Student: The target is an Enterococcus Knr4/Smi1-like domain-containing protein: MSSKIIWNFSKGTLTGQEISYAENTLGIKYPQDYIEVVSKYNGGFPEPDTFVINSREEMINNLINLKADINYNIFQIVEAVSDRLVSGIIPFGRDAGGNLICFDYRSSQNPTIVFWDHEIAGGGDLEEAITPICETFTDFLNMLHEASEE
The starting design is a 91-residue minibinder: MSEEMKKLIEEIKRLIEERKKVEDDSEEAKKISKEIVELLKELAALYLKSDEDFSELVQLMMEANQLFKDEEIADELKDLHYDFTRAKKRQ

This is the structural model for those sequences.
Amino acid sequence: MSSKIIWNFSKGTLTGQEISYAENTLGIKYPQDYIEVVSKYNGGFPEPDTFVINSREEMINNLINLKADINYNIFQIVEAVSDRLVSGIIPFGRDAGGNLICFDYRSSQNPTIVFWDHEIAGGGDLEEAITPICETFTDFLNMLHEASEE
Amino acid sequence: MSEEMKKLIEEIKRLIEERKKVEDDSEEAKKISKEIVELLKELAALYLKSDEDFSELVQLMMEANQLFKDEEIADELKDLHYDFTRAKKRQ
């Protein structure tokens, strides 16, 4: 667990069965560092929540919840954007505007972290919608900081 | 959930559907979008006074933001979401 993150508004814990169900349904294996966090803070809102990509501040709202019986879960979100999401890109976080923070499995079973821009994808430029962020979920959490405006 | 909150949620949903039916570049689209933001501000204020699960508010903000083409209106909504989340975290 990242020592600097406070997780707010968690939807509770996840069992190994719930994680395995999501993995099997999505056809992926989640990285262990993500499992450590999401299993304790399913659907949690990190504090701080801001990161920089392409010289712009972005925010993560929350981890996408993995329980099928809780609304706005990973299955519903993937289905909702499936026509605009490149294969091998699996969301784990969302922002206020409908953008997604994702695991990128296209080159490795050990995914990197990428940003998915809903406006670019909605315009039909599916590959362009994806921007690299960092190498691991832990690296992503370590990027999070307070917004620069006071 | 209070009756006031339910009425706001219903009206915002109606306006979102109405917004989808008009041309993105029209003055009517801009008018509807501004109305949605104002009602979201009212709803957010009610959620700040409440211990209610605010997942519905977040979803409505996301749906509205996907429709907005006016940069100023979209920025106003992103600011609202940011301010709401920070205020909730401090509770």
Where do they meet?

Tutor: The binder's helices 3 and 4, and the loop before helix 3, lie across target strands and loops. The target offers aromatic rings at Phe9, Phe45 and Tyr72, charges at Lys11 and Asp49, and a low-profile loop of Ala96, Gly97 and Gly98. Nothing here is measured; every structure and effect on binding is a model's prediction.

Student: Is D53W/F54L an upgrade over the starting design, our template?

Tutor: No, it's a predicted downgrade. In the binder's loop, Asp53 forms a salt bridge with target Lys11, and Phe54 rests against target Phe9 and Phe45. The variant has no reliable placement. Losing the charge or the ring could be responsible, but this pair can't separate them.

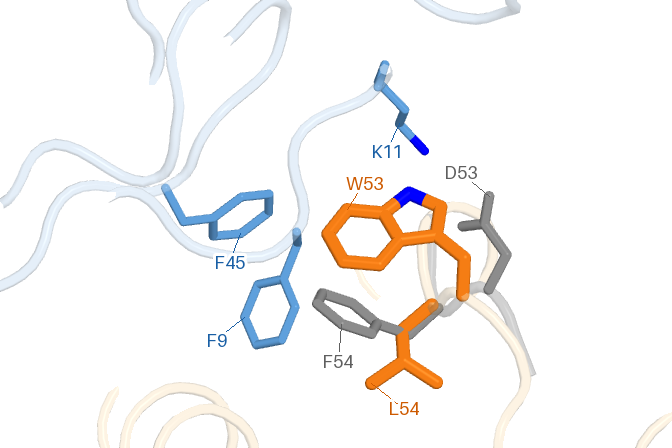
D53W/F54L overlaid on the earlier pose near target Phe9, Lys11 and Phe45, with old side chains gray, new ones orange and target residues blue. In every panel, a dashed line is a polar contact in that particular model; a bond that most other predictions lack is treated as absent in the text.

Student: Does H81R impair binding?

Tutor: No, predicted binding stays about the same. Like histidine, arginine at this helix 4 position touches target Met59 and Ala96 and hydrogen-bonds to target Asn61. It packs less against Asn61, and binder Lys89 loses its links to target Pro46 and Asp49. The template keeps His81.

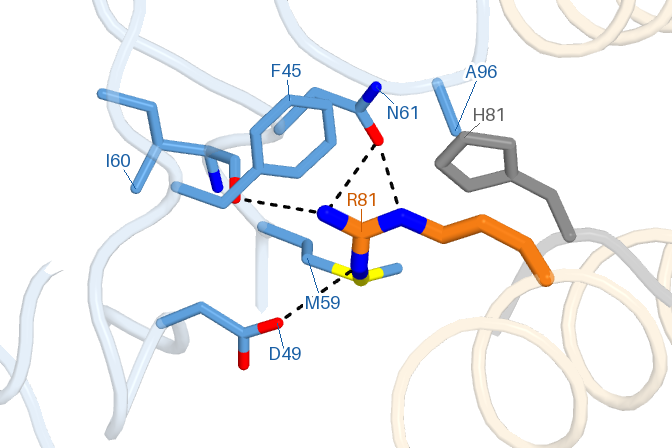
H81R with target Met59, Asn61 and Ala96.

Student: Where does Q59A/Q66R belong: stronger binder, weaker binder or no change?

Tutor: Weaker binder, by prediction. On helix 3, Gln59 leans on target Tyr72 and Gln66 on target His118. Alanine shortens one side chain, while arginine lengthens and charges the other. With no dependable pose for the variant, neither can be singled out.

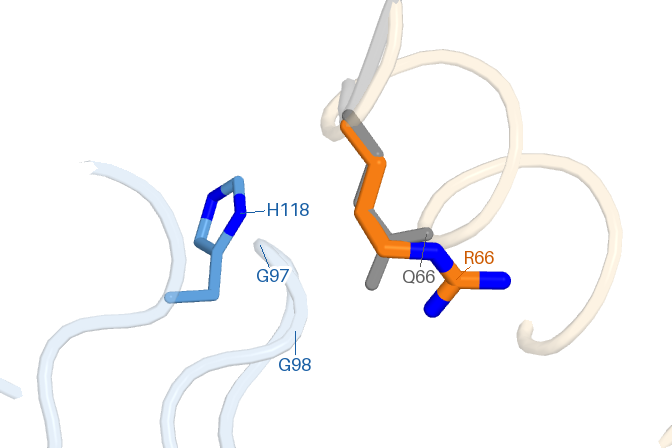
Q66R overlaid on the earlier pose, near target Gly97, Gly98 and His118.

Student: F54P: keep or toss?

Tutor: Toss; modelled binding worsens, and the docking becomes uncertain. Proline removes the ring that meets target Phe9 and Phe45, and it also constrains the loop's backbone. Since the leucine variant fares poorly too, this spot may favor an aromatic side chain.

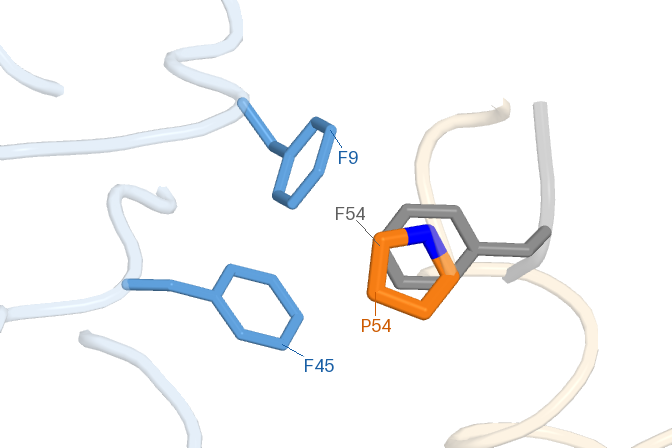
F54P with target Phe9 and Phe45.

Student: What's the likely effect of M62D?

Tutor: Likely a loss in binding, with no convincing pose. Met62, on helix 3, lies against target Arg94 and Ala96. Aspartate might seem a natural partner for arginine, but it is short and costly to bury, and probably cannot replace methionine's nonpolar contact.

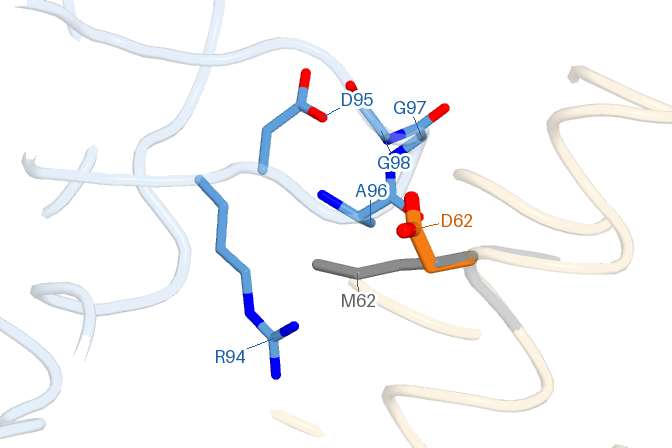
M62D overlaid on the earlier pose, near target Arg94, Ala96 and Gly98.

Student: Before I put E56L on an order sheet, does it hurt binding?

Tutor: Yes, predicted binding suffers. Glu56, early in helix 3, hydrogen-bonds to target Tyr72. Leucine cannot make that bond, which may explain why the variant finds no clear position on the target.

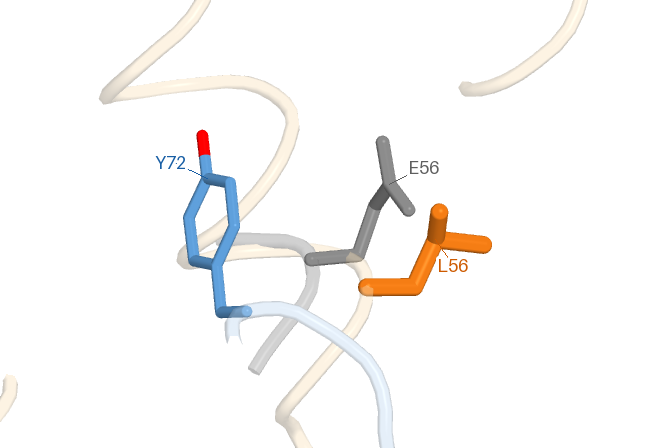
E56L with target Tyr72.

Student: Is K88D an upgrade over the template?

Tutor: No, it's a computed downgrade, without a trustworthy pose. Lys88, near the end of helix 4, lies against target Phe9. Lysine's long hydrocarbon stem and positive tip both suit an aromatic ring, and aspartate offers neither.

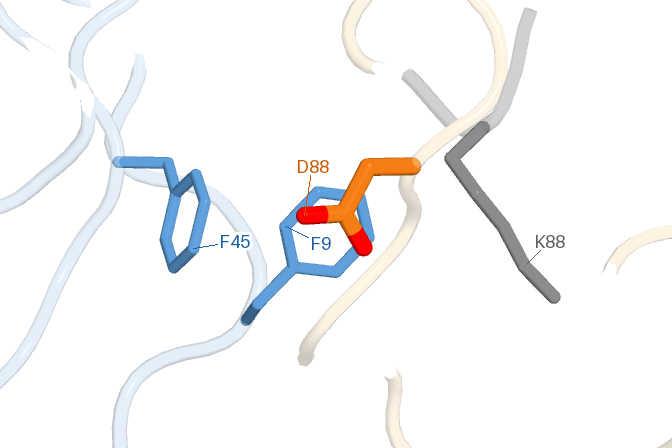
K88D overlaid on the earlier pose, near target Phe9 and Phe45.

Student: Does K88V impair binding?

Tutor: Yes, binding is predicted to be impaired, and placement is again uncertain. Valine carries no negative charge, so repulsion cannot explain both results at this position. Lysine's reach toward target Phe9, or its positive charge, seems to matter.

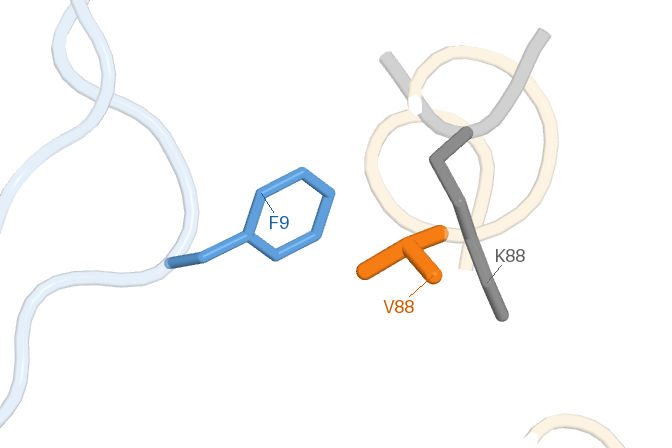
K88V with target Phe9.

Student: Which bin for K13R: stronger, weaker or unchanged?

Tutor: Stronger binder, the model predicts. Lys13, on helix 1, has no consistent contact with the target, whereas Arg13 hydrogen-bonds to target Tyr72. Its longer reach and broad guanidinium group plausibly let helix 1 join the interface. This variant becomes the template.

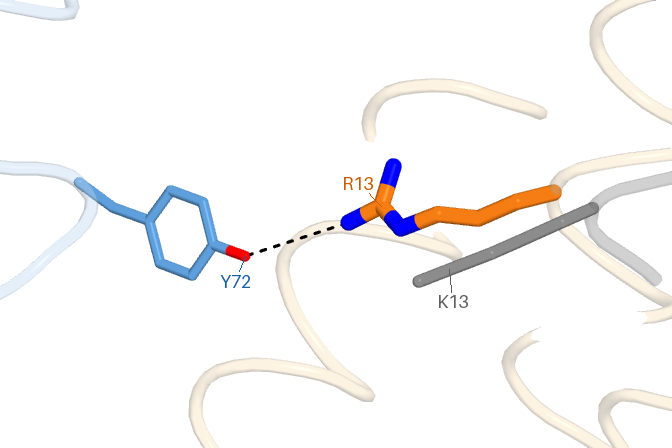
K13R with target Tyr72.

Student: Keep or toss M62S?

Tutor: Toss; predicted binding worsens sharply. In this template, Met62 touches target Asn61 as well as Arg94 and Ala96. Small, polar serine would leave much of that space empty, and no credible pose emerges.

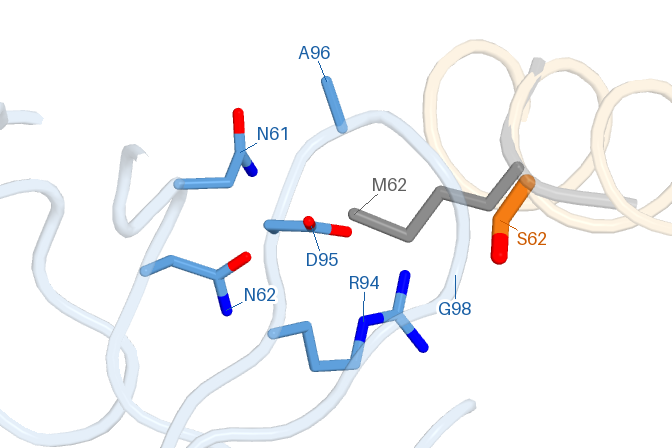
M62S overlaid on the earlier pose, near target Asn61, Arg94 and Ala96.

Student: What should I expect from M62Q?

Tutor: Likely a large loss in binding, again without a settled pose. Glutamine is close to methionine in length, so reach alone seems insufficient. Taken with aspartate and serine, it suggests that the patch around target Arg94 and Ala96 prefers a nonpolar side chain.

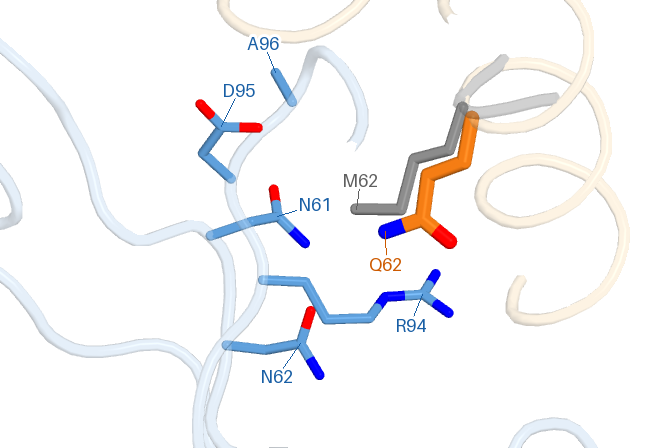
M62Q overlaid on the earlier pose, near target Asn61, Arg94 and Ala96.

Student: Would ordering Y82R cost me any binding?

Tutor: Yes, predicted binding suffers badly. Tyr82, on helix 4, only grazes target Asp49 in this template. Arginine could in principle pair with that acid, yet the variant cannot be placed with confidence. The contacts don't explain so large a drop.

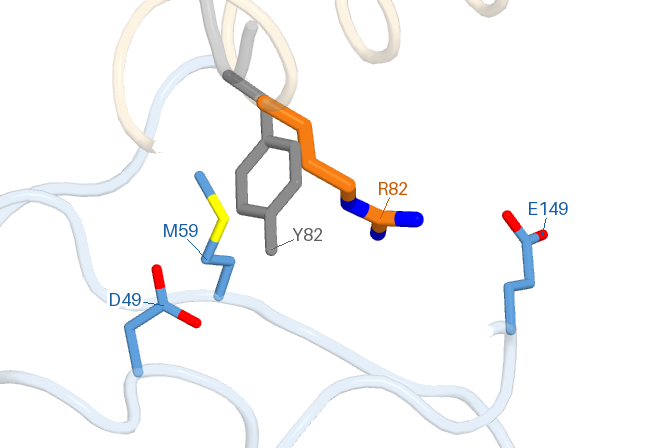
Y82R with target Asp49, Met59 and Glu149.

Student: Is D53N an upgrade?

Tutor: No, it's a steep predicted downgrade, and the pose becomes unreliable. Asparagine keeps roughly the shape of Asp53 but drops its charge. That points to the loop's salt bridge with target Lys11 as important, and fits the earlier result for D53W/F54L.

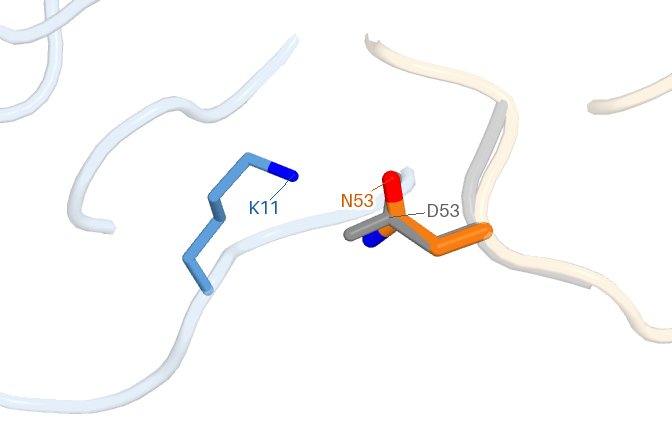
D53N overlaid on the earlier pose, near target Lys11.

Student: Does V58I/N65Q impair binding?

Tutor: No, it improves modelled binding. Both mutations are on helix 3. Val58 brushes target Phe45 and Asn61, while Ile58 brushes target Asn61 and Arg94. Asn65 touches target Gly97, and the longer Gln65 extends to Gly98 too; glycines leave their backbone open to close approach. Elsewhere, binder Lys78, His81 and Tyr82 gain contact with target Ala96, Asn61 and Met59, respectively. Neither mutation can be credited alone, and both enter the template.

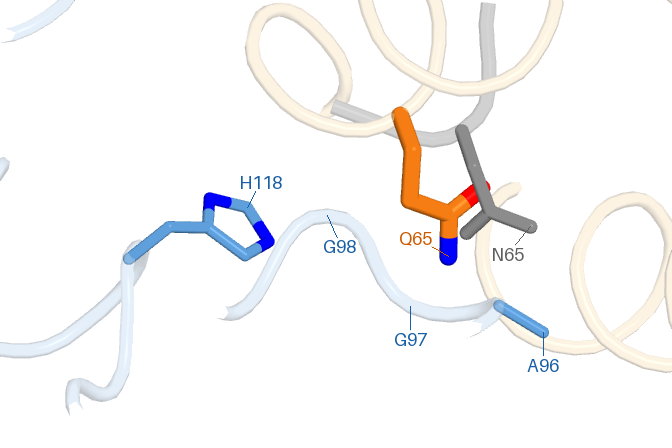
N65Q with target Ala96, Gly97 and Gly98.

Student: How does T85I sort: stronger, weaker or no change?

Tutor: Stronger binder, as computed. Thr85, on helix 4, touches target Phe45 and hydrogen-bonds to target Asn61. Isoleucine gives up that bond but spans target Phe45 and Met59, a greasy patch that probably suits it better. Binder His81 gains a hydrogen bond to the target's Ala96 backbone, and binder Arg86 one to target Thr50. Binder Met62 now meets target Gly98, though binder Lys78 leaves Ala96. Ile85 joins the template.

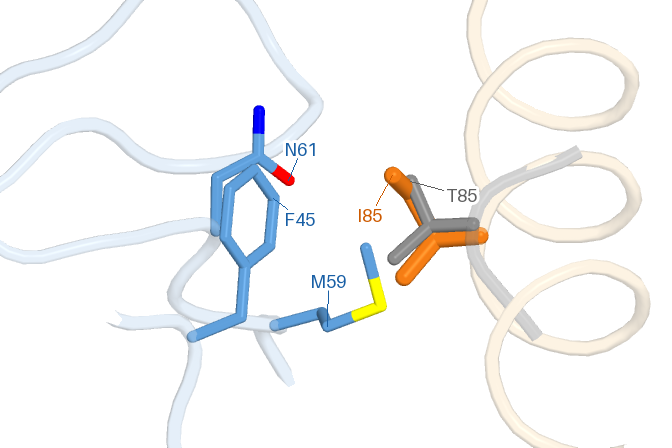
T85I with target Phe45, Met59 and Asn61.

Student: And R86V, keep or toss?

Tutor: Toss; predicted binding worsens. From helix 4, Arg86 makes a salt bridge with target Asp49 and a hydrogen bond with target Thr50. Valine can do neither and has no lasting target contact. Binder Met62 shifts from target Gly98 toward Asn61, binder Gln65 also leaves Gly98, and binder Lys78 loses a salt bridge with target Glu58. The effect appears to spread across the interface.

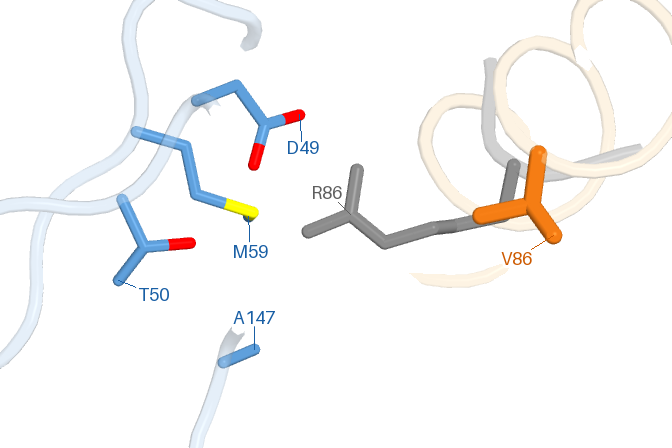
R86V with target Asp49 and Thr50.

Student: What's Q66N likely to do?

Tutor: Likely a large loss in binding. Gln66, on helix 3, hydrogen-bonds to the backbone of target Gly98 and nestles against Gly98 and His118. Asparagine, one carbon shorter, only hydrogen-bonds to His118. Binder Met62 and Gln65 lose Gly98 as well, and the bridge from binder Lys78 to target Glu58 goes. Glutamine's reach seems to hold this stretch against the target's loop.

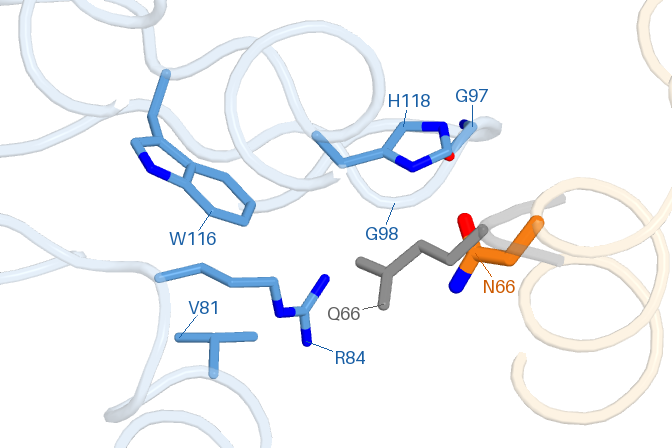
Q66N with target Gly97, Gly98 and His118.

Student: Before Q66K/K88Q goes on an order, does it hurt binding?

Tutor: Yes, binding is predicted to suffer greatly, with no secure pose. Lysine replaces the amide that bonds to target Gly98, while glutamine replaces the lysine lying against target Phe9. Both positions look sensitive in other variants, so either mutation could contribute.

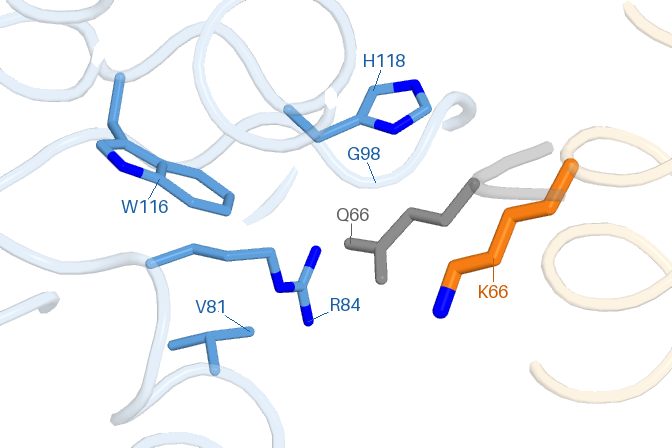
Q66K with target Gly98, Trp116 and His118.

Student: Which design comes out best overall?

Tutor: The one carrying K13R/V58I/N65Q/T85I, with far better predicted binding than the start and a confidently modelled interface: MSEEMKKLIEEIRRLIEERKKVEDDSEEAKKISKEIVELLKELAALYLKSDEDFSELIQLMMEAQQLFKDEEIADELKDLHYDFIRAKKRQ

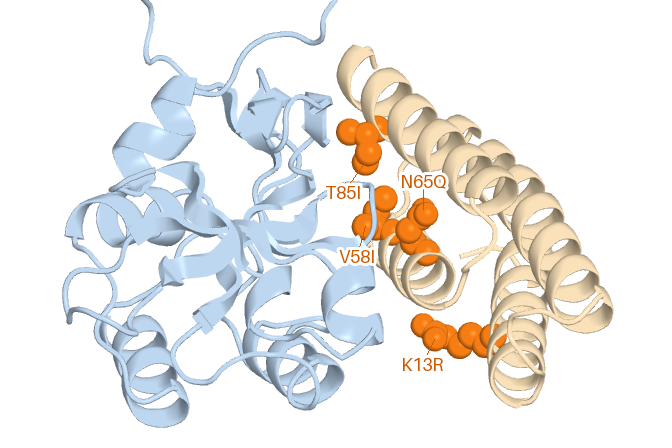
The final complex, with the target pale blue, the binder pale orange and side chains that differ from the start as orange spheres.

Student: So what does this target want from a binder?

Tutor: The predictions favor nonpolar contact backed by well-placed polar groups. On the binder, that means aromatic Phe54 against target Phe9 and Phe45, long Lys88 against Phe9, Ile85 across Phe45 and Met59, and Met62 beside Arg94 and Gly98.

They also favor matched charges: binder Asp53 for target Lys11, and binder Arg86 for target Asp49. Target Tyr72 suits hydrogen-bonding partners, here binder Arg13 and Glu56. The target's glycine loop suits glutamine at binder position 66, and perhaps at 65, which is supported only together with Ile58. Binder position 81 tolerates histidine or arginine beside target Asn61, while Tyr82 is best retained, although its role is unclear.

The predictions argue against polar replacements at binder position 62, shorter side chains at 66 or 88, losing the ring at 54, and removing the charge at 53, 56 or 86. Even swaps as modest as D53N and Q66N carry large predicted costs.